# Redesigning a minibinder against an amidohydrolase-related protein

The target was an amidohydrolase-related domain-containing protein from Burkholderiales.

Target sequence: MTSIASAASGRDGSMDAPFSTGTHAPAFAVPEGACDCHMHLFDNASPYAGPDVLKHQDATPQDYRALQRRLGTSRNVVVQPSSYGLDNRVLVAGLKALGDSARGVAVVDLTATASQLRDLEDAGVVGVRFNLVQAGATHERMLEDVAELIRPFGWHIQIHAHAATLIGLADRLARLQVPVVIDHYARLNVSPELRPSLEDSVFRLLSTGCAWLKLSAPYIASPQSTGYEDLESFAQRLSAMYPDRLVWGTDWPHVTEGGHKPDDAVLMGLLSRWFSADEITRILVDNPRALYGFDI

Starting minibinder: MSRRRSRISSRTRARLRHRADRLQRLLRNADRLSDEELDEVWEEFKEAFREARNGDEELLRAFKALNRELAAVLNARDAER

Backbone model:
């Protein structure tokens, strides 16, 4: 009798997922169509952009699907890591392997051609990322020129920035005339003295109707290691005022978290501690559908 | 070799090639550039690239390499602040 459950649910008996601690599903009912809006792939057969980039062992689509089974997500967004700079080949190969349930966010600069952008779009890319925290192929001076290139495609700009940088860029981001996605809680509590100004900048950006914020990787935005209560009121206020502008993501394989990978089911569980079931469905399903263009 | 053909004259291509080489030389000595001079290099790069985007694959490759160096210099300068 005891072996029947094991045989009938072989995937459940193997709930381990690479680069994620723990074996449990999230402690809430994950809605159908839930999307992880921020994860990365790594293939060490592809060259890194340089010697000083963040490196990681192979993190493949197959590795990631194990996490999807554990979390109950069925959609995802593959974000180009700064590690590969302008070389989007690992991203494109990953999108092909994952199929129509995945979308991509690439890295380009102002020298990208229309043909290159069309090839990325055909692969499932719907935006580009400016990582202004990890030195790489992009710089804030490129924002307006890149926005001009991608605007005919309906793509967004996703941005990861230190508090002072985001505060200084807020007016420029508001004027880009493309959607803007702010990564990782805007790094809210990395520089606590800037938090009031940073919150003001985020709320002003979201008030434009063309900006979103990713509730992803709270360990990047907070000195806490559990609970992340210092982010709770911010996340709740954003959902109350801008219910259509929040998305969630893992940041798997957690490149910055060396030998102590977080438990993604516990991180996802913050949603059930902070939000109602209706808010969770918006954050995990409806908002990603609008931002990333999923059909269902 | 790519089938991409240049949509600019030989004279314009040569001029843009020369501008790219000059900007490359300035960036090799980026530590000698003031913030104002780096701003001028960036603006000259953008002006030249508006024409170079219609050039052949070799010219485009030169400008792509130049943009990567500019990004590296700008990011290094920001990190020092």
């Amino acid at each position: 009798m005891t072996s029947i459950a094991s045989a009938a649910s072989g995937r459940d008996g193997s709930m381990d997922a690479p680069f994620s601690t723990g074996t449990h599903a999230p402690a809430f009912a994950v809605p159908e169509g839930a999307c992880d809006c921020h994860m990365h792939l790594f293939d060490n057969a592809s060259p890194y952009a340089g010697p000083d980039v963040l490196k990681h062992q192979d993190a493949t689509p197959q590795d990631y699907r194990a996490l999807q089974r554990r979390l109950g997500t069925s959609r995802n967004v593959v974000v180009q890591p700064s590690s590969y700079g302008l070389d989007n080949r690992v991203l494109v190969a990953g999108l092909k392997a994952l199929g129509d349930s995945a979308r991509g966010v690439a890295v380009v600069d102002l020298t990208a051609t229309a043909s290159q952008l069309r090839d990325l779009e055909d692969a499932g890319v719907v935006g580009v990322r400016f990582n202004l925290v990890q030195a790489g192929a992009t710089h804030e001076r490129m924002l307006e020129d890149v926005a001009e290139l991608i605007r005919p495609f309906g793509w967004h700009i996703q941005i990861h920035a230190h508090a002072a940088t985001l505060i200084g860029l807020a007016d420029r981001l508001a004027r880009l005339q493309v959607p803007v996605v702010i990564d990782h809680y805007a790094r809210l509590n990395v520089s606590p003295e800037l938090r009031p100004s940073l919150e003001d900048s985020v709320f002003r950006l979201l008030s434009t109707g063309c900006a979103w914020l990713k509730l992803s990787a709270p360990y990047i935005a907070s000195p806490q290691s559990t609970g992340y209560e210092d982010l709770e009121s911010f996340a709740q206020r954003l959902s109350a005022m801008y219910p259509d502008r929040l998305v969630w993501g893992t940041d798997w394989p957690h490149v910055t978290e060396g030998g102590h990978k977080p438990d993604d089911a516990v991180l996802m569980g913050l949603l059930s501690r902070w939000f109602s079931a209706d808010e969770i469905t918006r954050i995990l399903v409806d908002n990603p559908r609008a931002l990333y263009g999923f059909d269902i | 070799m790519s089938r991409r053909r240049s949509r600019i004259s030989s004279r314009t291509r040569a001029r843009l090639r020369h501008r790219a080489d000059r900007l490359q030389r300035l960036l090799r000595n980026a530590d000698r550039l003031s913030d104002e001079e780096l701003d001028e290099v960036w603006e000259e790069f953008k002006e030249a690239f508006r024409e170079a985007r219609n050039g052949d694959e070799e010219l485009l490759r030169a400008f792509k390499a130049l943009n990567r160096e500019l990004a590296a210099v700008l990011n290094a300068r920001d990190a020092e602040r």

Every structure and binding outcome here came from computation rather than experiment.

1. Binding-wise, the F49->L and N67->R mutant was predicted to be severely impaired. In the starting binder, F49 on helix 2 rested against target L110 and T111, while N67 on helix 3 hydrogen-bonded to target D109. The mutant could not be placed reliably on the target. Leucine may have covered the patch less well, or arginine may have been too long for its site, but the two effects could not be separated. The starting design remained the current lead.

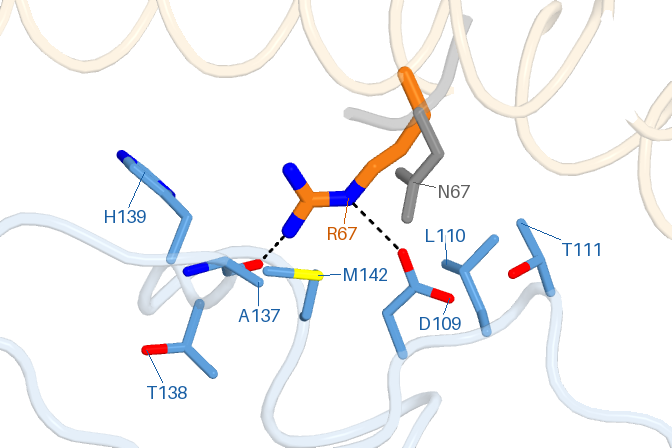
The N67->R substitution, with the old side chain in gray, the new one in orange, and target residues including D109, L110 and T111 in blue. In every panel, a dashed line is a polar contact in that particular model; the discussion ignores those that don't recur across predictions.

2. A71->N likely disfavored complex formation, according to the prediction. The small alanine on binder helix 3 only grazed target G136, A137 and M142, whereas asparagine formed a hydrogen bond to the A137 backbone. An added bond did not explain the setback, although burying a polar group can cost more in lost contact with water than one bond repays. The mutant was set aside.

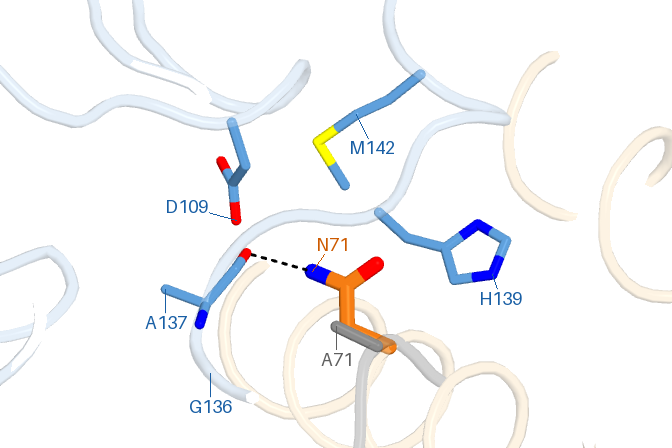
A71->N beside target G136, A137 and M142.

3. Our model estimated that K64->N greatly diminished binding. Lysine, on binder helix 3, had lain against target T111 and hydrogen-bonded to both its backbone and its side chain. With asparagine, no dependable arrangement of the complex emerged, suggesting that a short, neutral side chain lacked the reach or charge needed here. Lysine stayed.

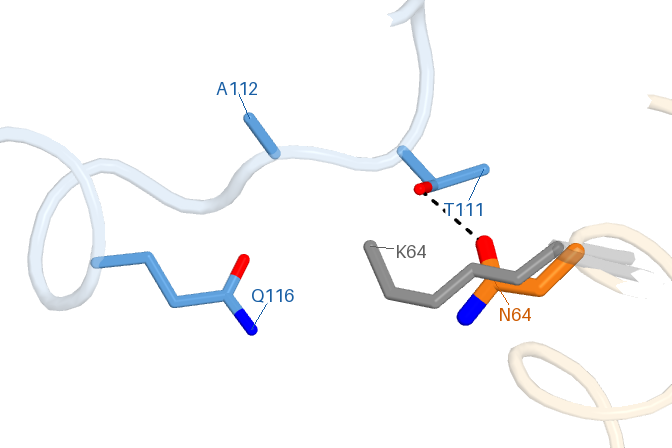
K64->N near target T111, A112 and Q116.

4. For the F63->Q and D78->R mutant, computed binding was badly impaired. Both positions sat on binder helix 3, where F63 brushed target T111 and D78 hydrogen-bonded to target H139. One substitution made a hydrophobic position polar, and the other reversed a charge beside the histidine. Either could have been responsible, since the modelled complex was too uncertain to interpret, and neither was kept.

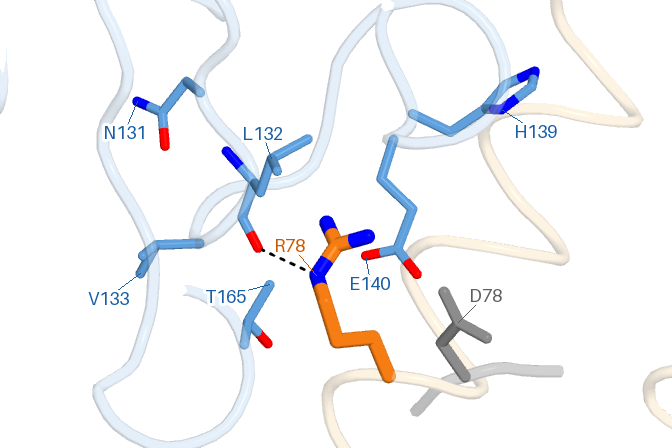
D78->R with nearby target residues including V133, H139 and E140.

5. L23->F was predicted to strongly disfavor complex formation. Neither side chain at this position on binder helix 1 made lasting contact with the target, yet binder F45 lost its packing against target L110. The larger ring may have shifted the binder's helices against one another, disturbing the interface from a distance. The current lead kept its leucine.

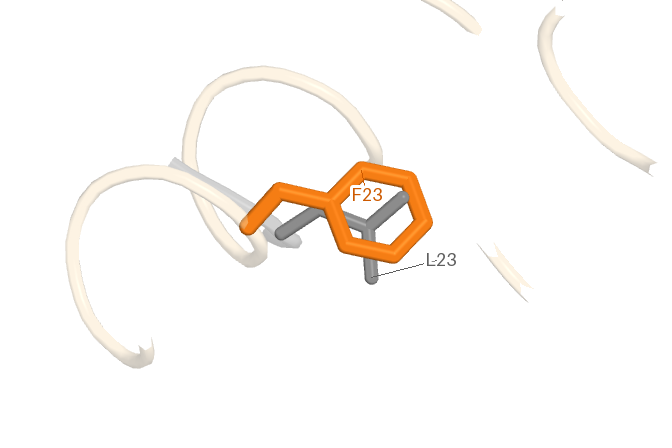
L23->F, with no target residue close enough to be drawn.

6. Our model estimated that W42->P together with F63->Y sharply diminished binding. W42, on binder helix 2, had spread its broad ring across target L110, R141 and M142, while binder F63 made only glancing contact. The mutant found no convincing position on the target. Proline was the natural suspect, because it removes the ring and tends to break helices, but the tyrosine could not be cleared. Both were discarded.

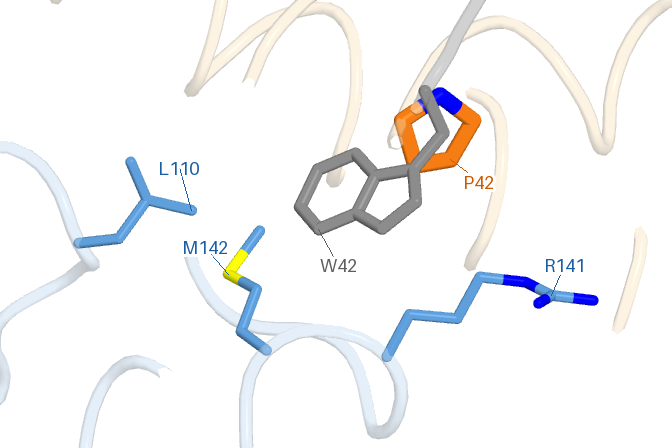
W42->P facing target L110, R141 and M142.

7. In binding terms, the F45->V and F63->L mutant was expected to be heavily impaired. F45 on binder helix 2 had pressed against target L110, and binder F63 had just reached target T111. Replacing both rings with smaller side chains left no trustworthy model of the complex. Lost hydrophobic bulk, at the interface or between the helices, was a plausible cause. The starting design was still the current lead.

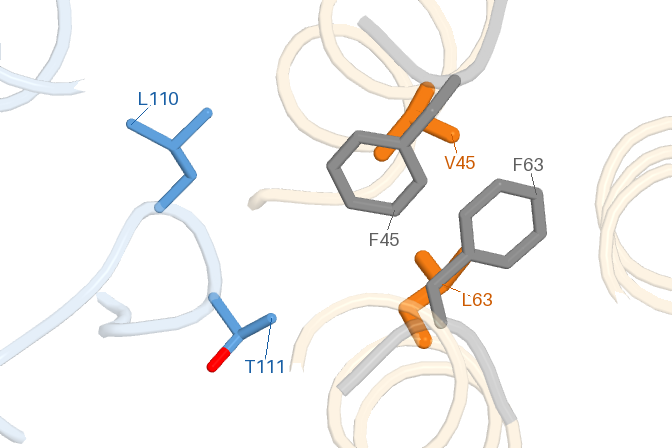
F45->V and F63->L near target L110 and T111.

8. K46->R likely favored complex formation, by the model's estimate. Lysine on binder helix 2 had formed a salt bridge with D145 on a target helix, and arginine kept the same partner. The contacts alone therefore did not explain the gain, though arginine's longer reach and flat, forked tip may have met the carboxylate at a better angle. This mutant became the current lead.

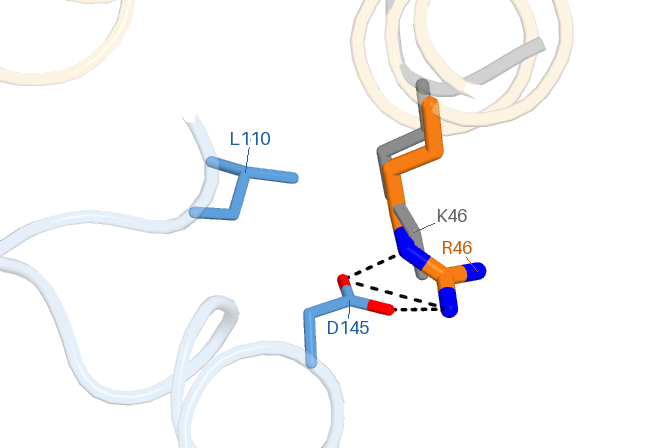
K46->R alongside target D145 and L110.

9. Our model estimated that F49->V combined with A71->N boosted binding. In the current lead, F49 touched only target T111, whereas valine fitted against both L110 and T111. Binder N71 again bonded to the target A137 backbone. Elsewhere, binder R53 gained a hydrogen bond to the target L110 backbone and packing against T111 and L149. In exchange, binder K64 lost its packing and backbone bond with target T111, and binder N67 lost its bond to target D109. Since A71->N alone had hurt the starting design, the surrounding sequence evidently mattered, and the smaller valine perhaps gave R53 room to approach. Both substitutions were carried forward.

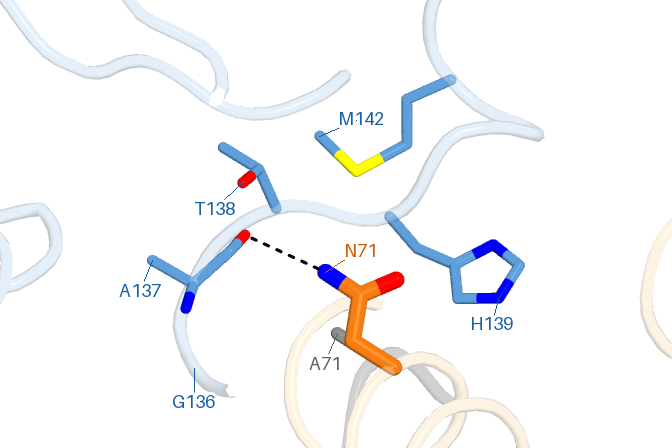
A71->N beside target G136, A137, T138 and H139.

10. Binding-wise, the N67->Q and L74->F mutant was predicted to be improved. On binder helix 3, glutamine preserved asparagine's contact with target D109 and its hydrogen bond to the L110 backbone, and, being one carbon longer, also reached target M142. Phenylalanine lay against target H139 and R141 as leucine had, possibly offering a better surface for their flat side-chain groups. Neither substitution was tested alone, so the gain belonged to the pair, and both joined the current lead.

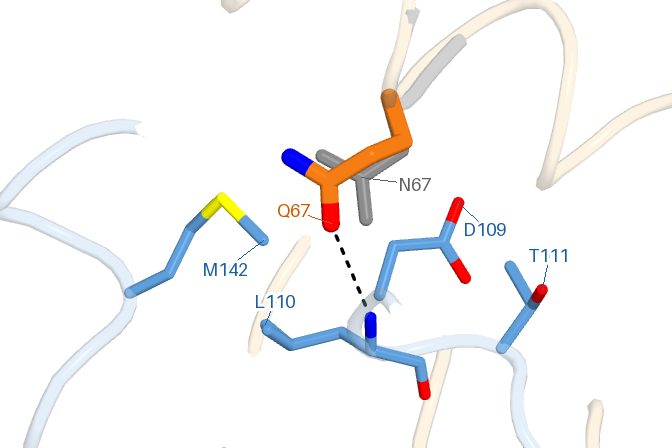
N67->Q among target D109, L110, T111 and M142.

11. K64->R was predicted to leave complex formation essentially unaffected. By this stage, binder K64 leaned on target L86, formed a salt bridge with D109 and hydrogen-bonded to T111. Arginine retained only the L86 contact. Losing both polar interactions at so little cost suggested that a long, positively charged side chain mattered more than those exact bonds. With no clear gain, the current lead kept lysine.

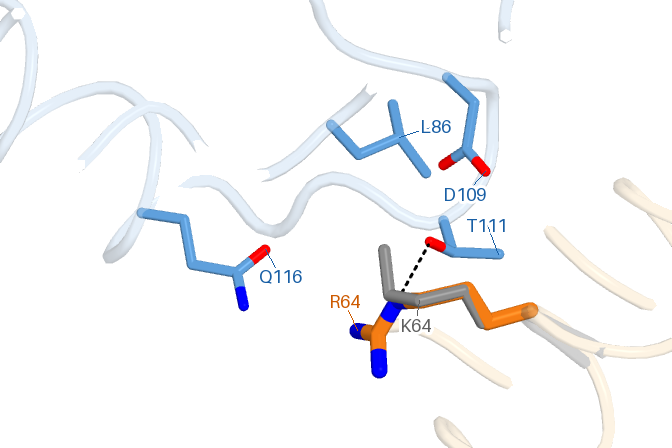
K64->R near target L86, D109 and T111.

12. Our model estimated that R50->N with K64->N diminished binding by a wide margin. R50 on binder helix 2 had formed salt bridges with target D145 and E148, and asparagine there made no lasting contact. Binder N64 still bonded to target T111 but gave up L86 and D109. Binder V49 also slipped off target T111, and binder Q67 off target M142, while new contacts from binder E57 and L60 apparently failed to compensate. Removing positive charges opposite acidic residues was a plausible cause, consistent with the earlier K64->N result, though the share due to R50->N was unknown. Neither was kept.

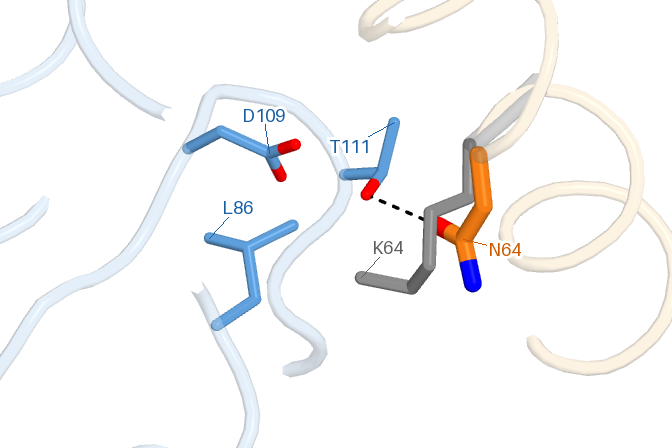
K64->N near target L86, D109 and T111.

13. Q67->F was computed to strongly disfavor complex formation. The ring contacted target D109, L110 and M142, but could not replace glutamine's hydrogen bond to the L110 backbone. Its neighbors changed too: binder K64 traded its hold on target L86 and D109 for packing against T111, and binder N71 switched its backbone bond from target A137 to G136. A bulky, nonpolar group seemed poorly suited to a site beside an aspartate and exposed backbone. Glutamine stayed.

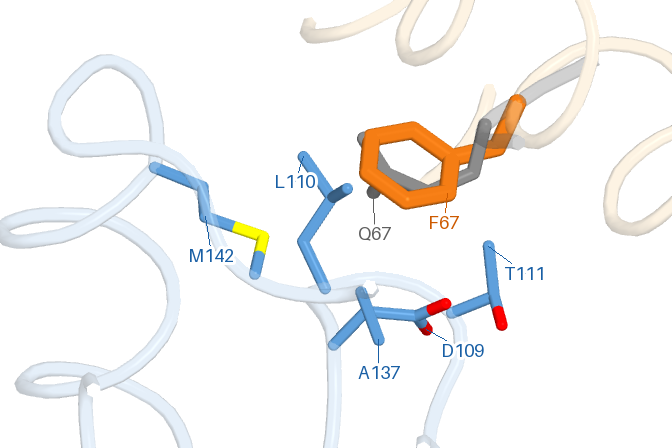
Q67->F among target D109, L110, A137 and M142.

14. For the R53->Y and K64->R mutant, modelled binding was greatly impaired. Tyrosine on binder helix 2 reproduced arginine's bond to the target L110 backbone and its contact with L149, but carried no charge. Binder R64 rested only on target T111, giving up lysine's L86 contact and polar bonds. Binder L60 and Q67 also lost touch with target T113 and M142, respectively. Because K64->R alone had been neutral in the same design, the damage pointed to R53->Y, either by itself or in combination. The current lead stood.

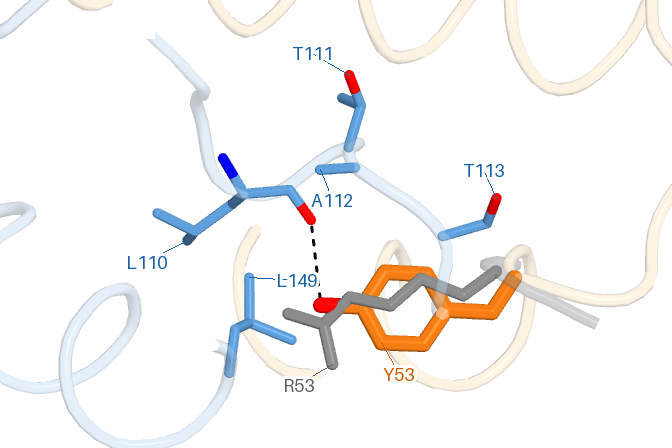
R53->Y beside target L110, T111 and L149.

15. Our model estimated that R61->A did not appreciably change binding. Neither side chain at this position on binder helix 3 engaged the target consistently, which probably explained why so large a trim was tolerated. Neighboring binder L60 simply moved its contact from target T113 to T111. The substitution was not adopted.

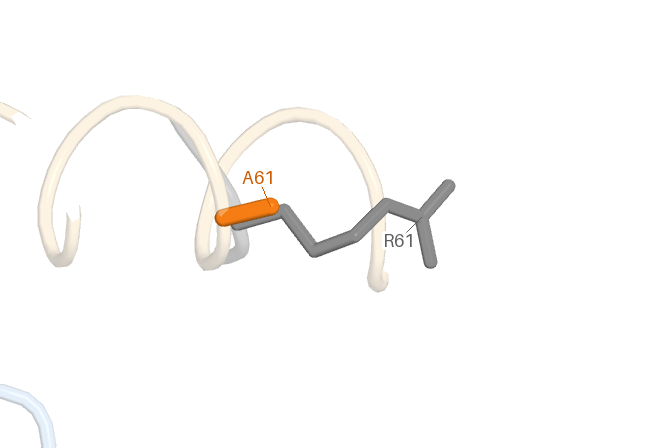
R61->A, with no target residue close enough to be drawn.

The best design overall was mutant 10, which carried K46->R, F49->V, N67->Q, A71->N and L74->F. Its predicted binding was far better than that of the starting design, and its interface was modelled with confidence.

Final minibinder: MSRRRSRISSRTRARLRHRADRLQRLLRNADRLSDEELDEVWEEFREAVREARNGDEELLRAFKALQRELNAVFNARDAER

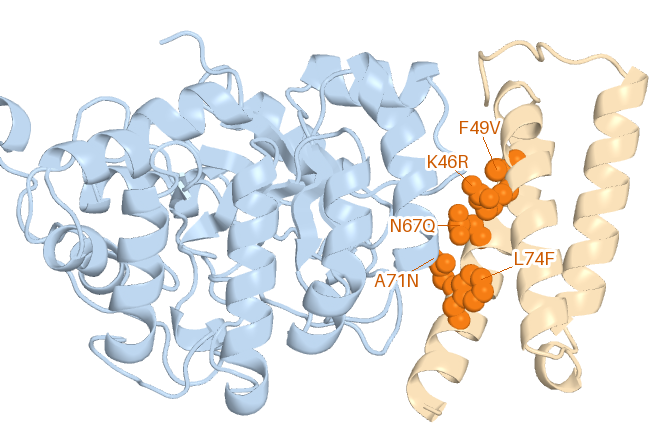
The whole final complex, with the target in pale blue, the binder in pale orange, and side chains that differ from the start as orange spheres.

The predictions favored a binder that covered target L110 with hydrophobic side chains from helix 2: aromatic W42 and F45, with the smaller V49 alongside. Charged residues surrounded that patch. Binder R46 and R50 met the acidic target surface at D145 and E148, binder D39 paired with target R141, and binder R53 reached the target L110 backbone and L149.

On helix 3, the predictions favored a long, positive side chain at position 64, where lysine and arginine fared about equally. The best design also used the amides Q67 and N71 to bond to the backbone of the target's loops, F74 to cover target H139 and R141, and D78 to bond to H139. V49 with N71, and Q67 with F74, were supported only as pairs, and N71 alone was unfavorable in the starting design.

The clearest things to avoid were asparagine at binder position 64 and phenylalanine at 67 or at 23, even though the latter lay away from the target. Paired substitutions also cautioned against proline at 42, tyrosine at 53, arginine at 67, shrinking the rings at 45 and 63, and removing or reversing the charges at 50 and 78.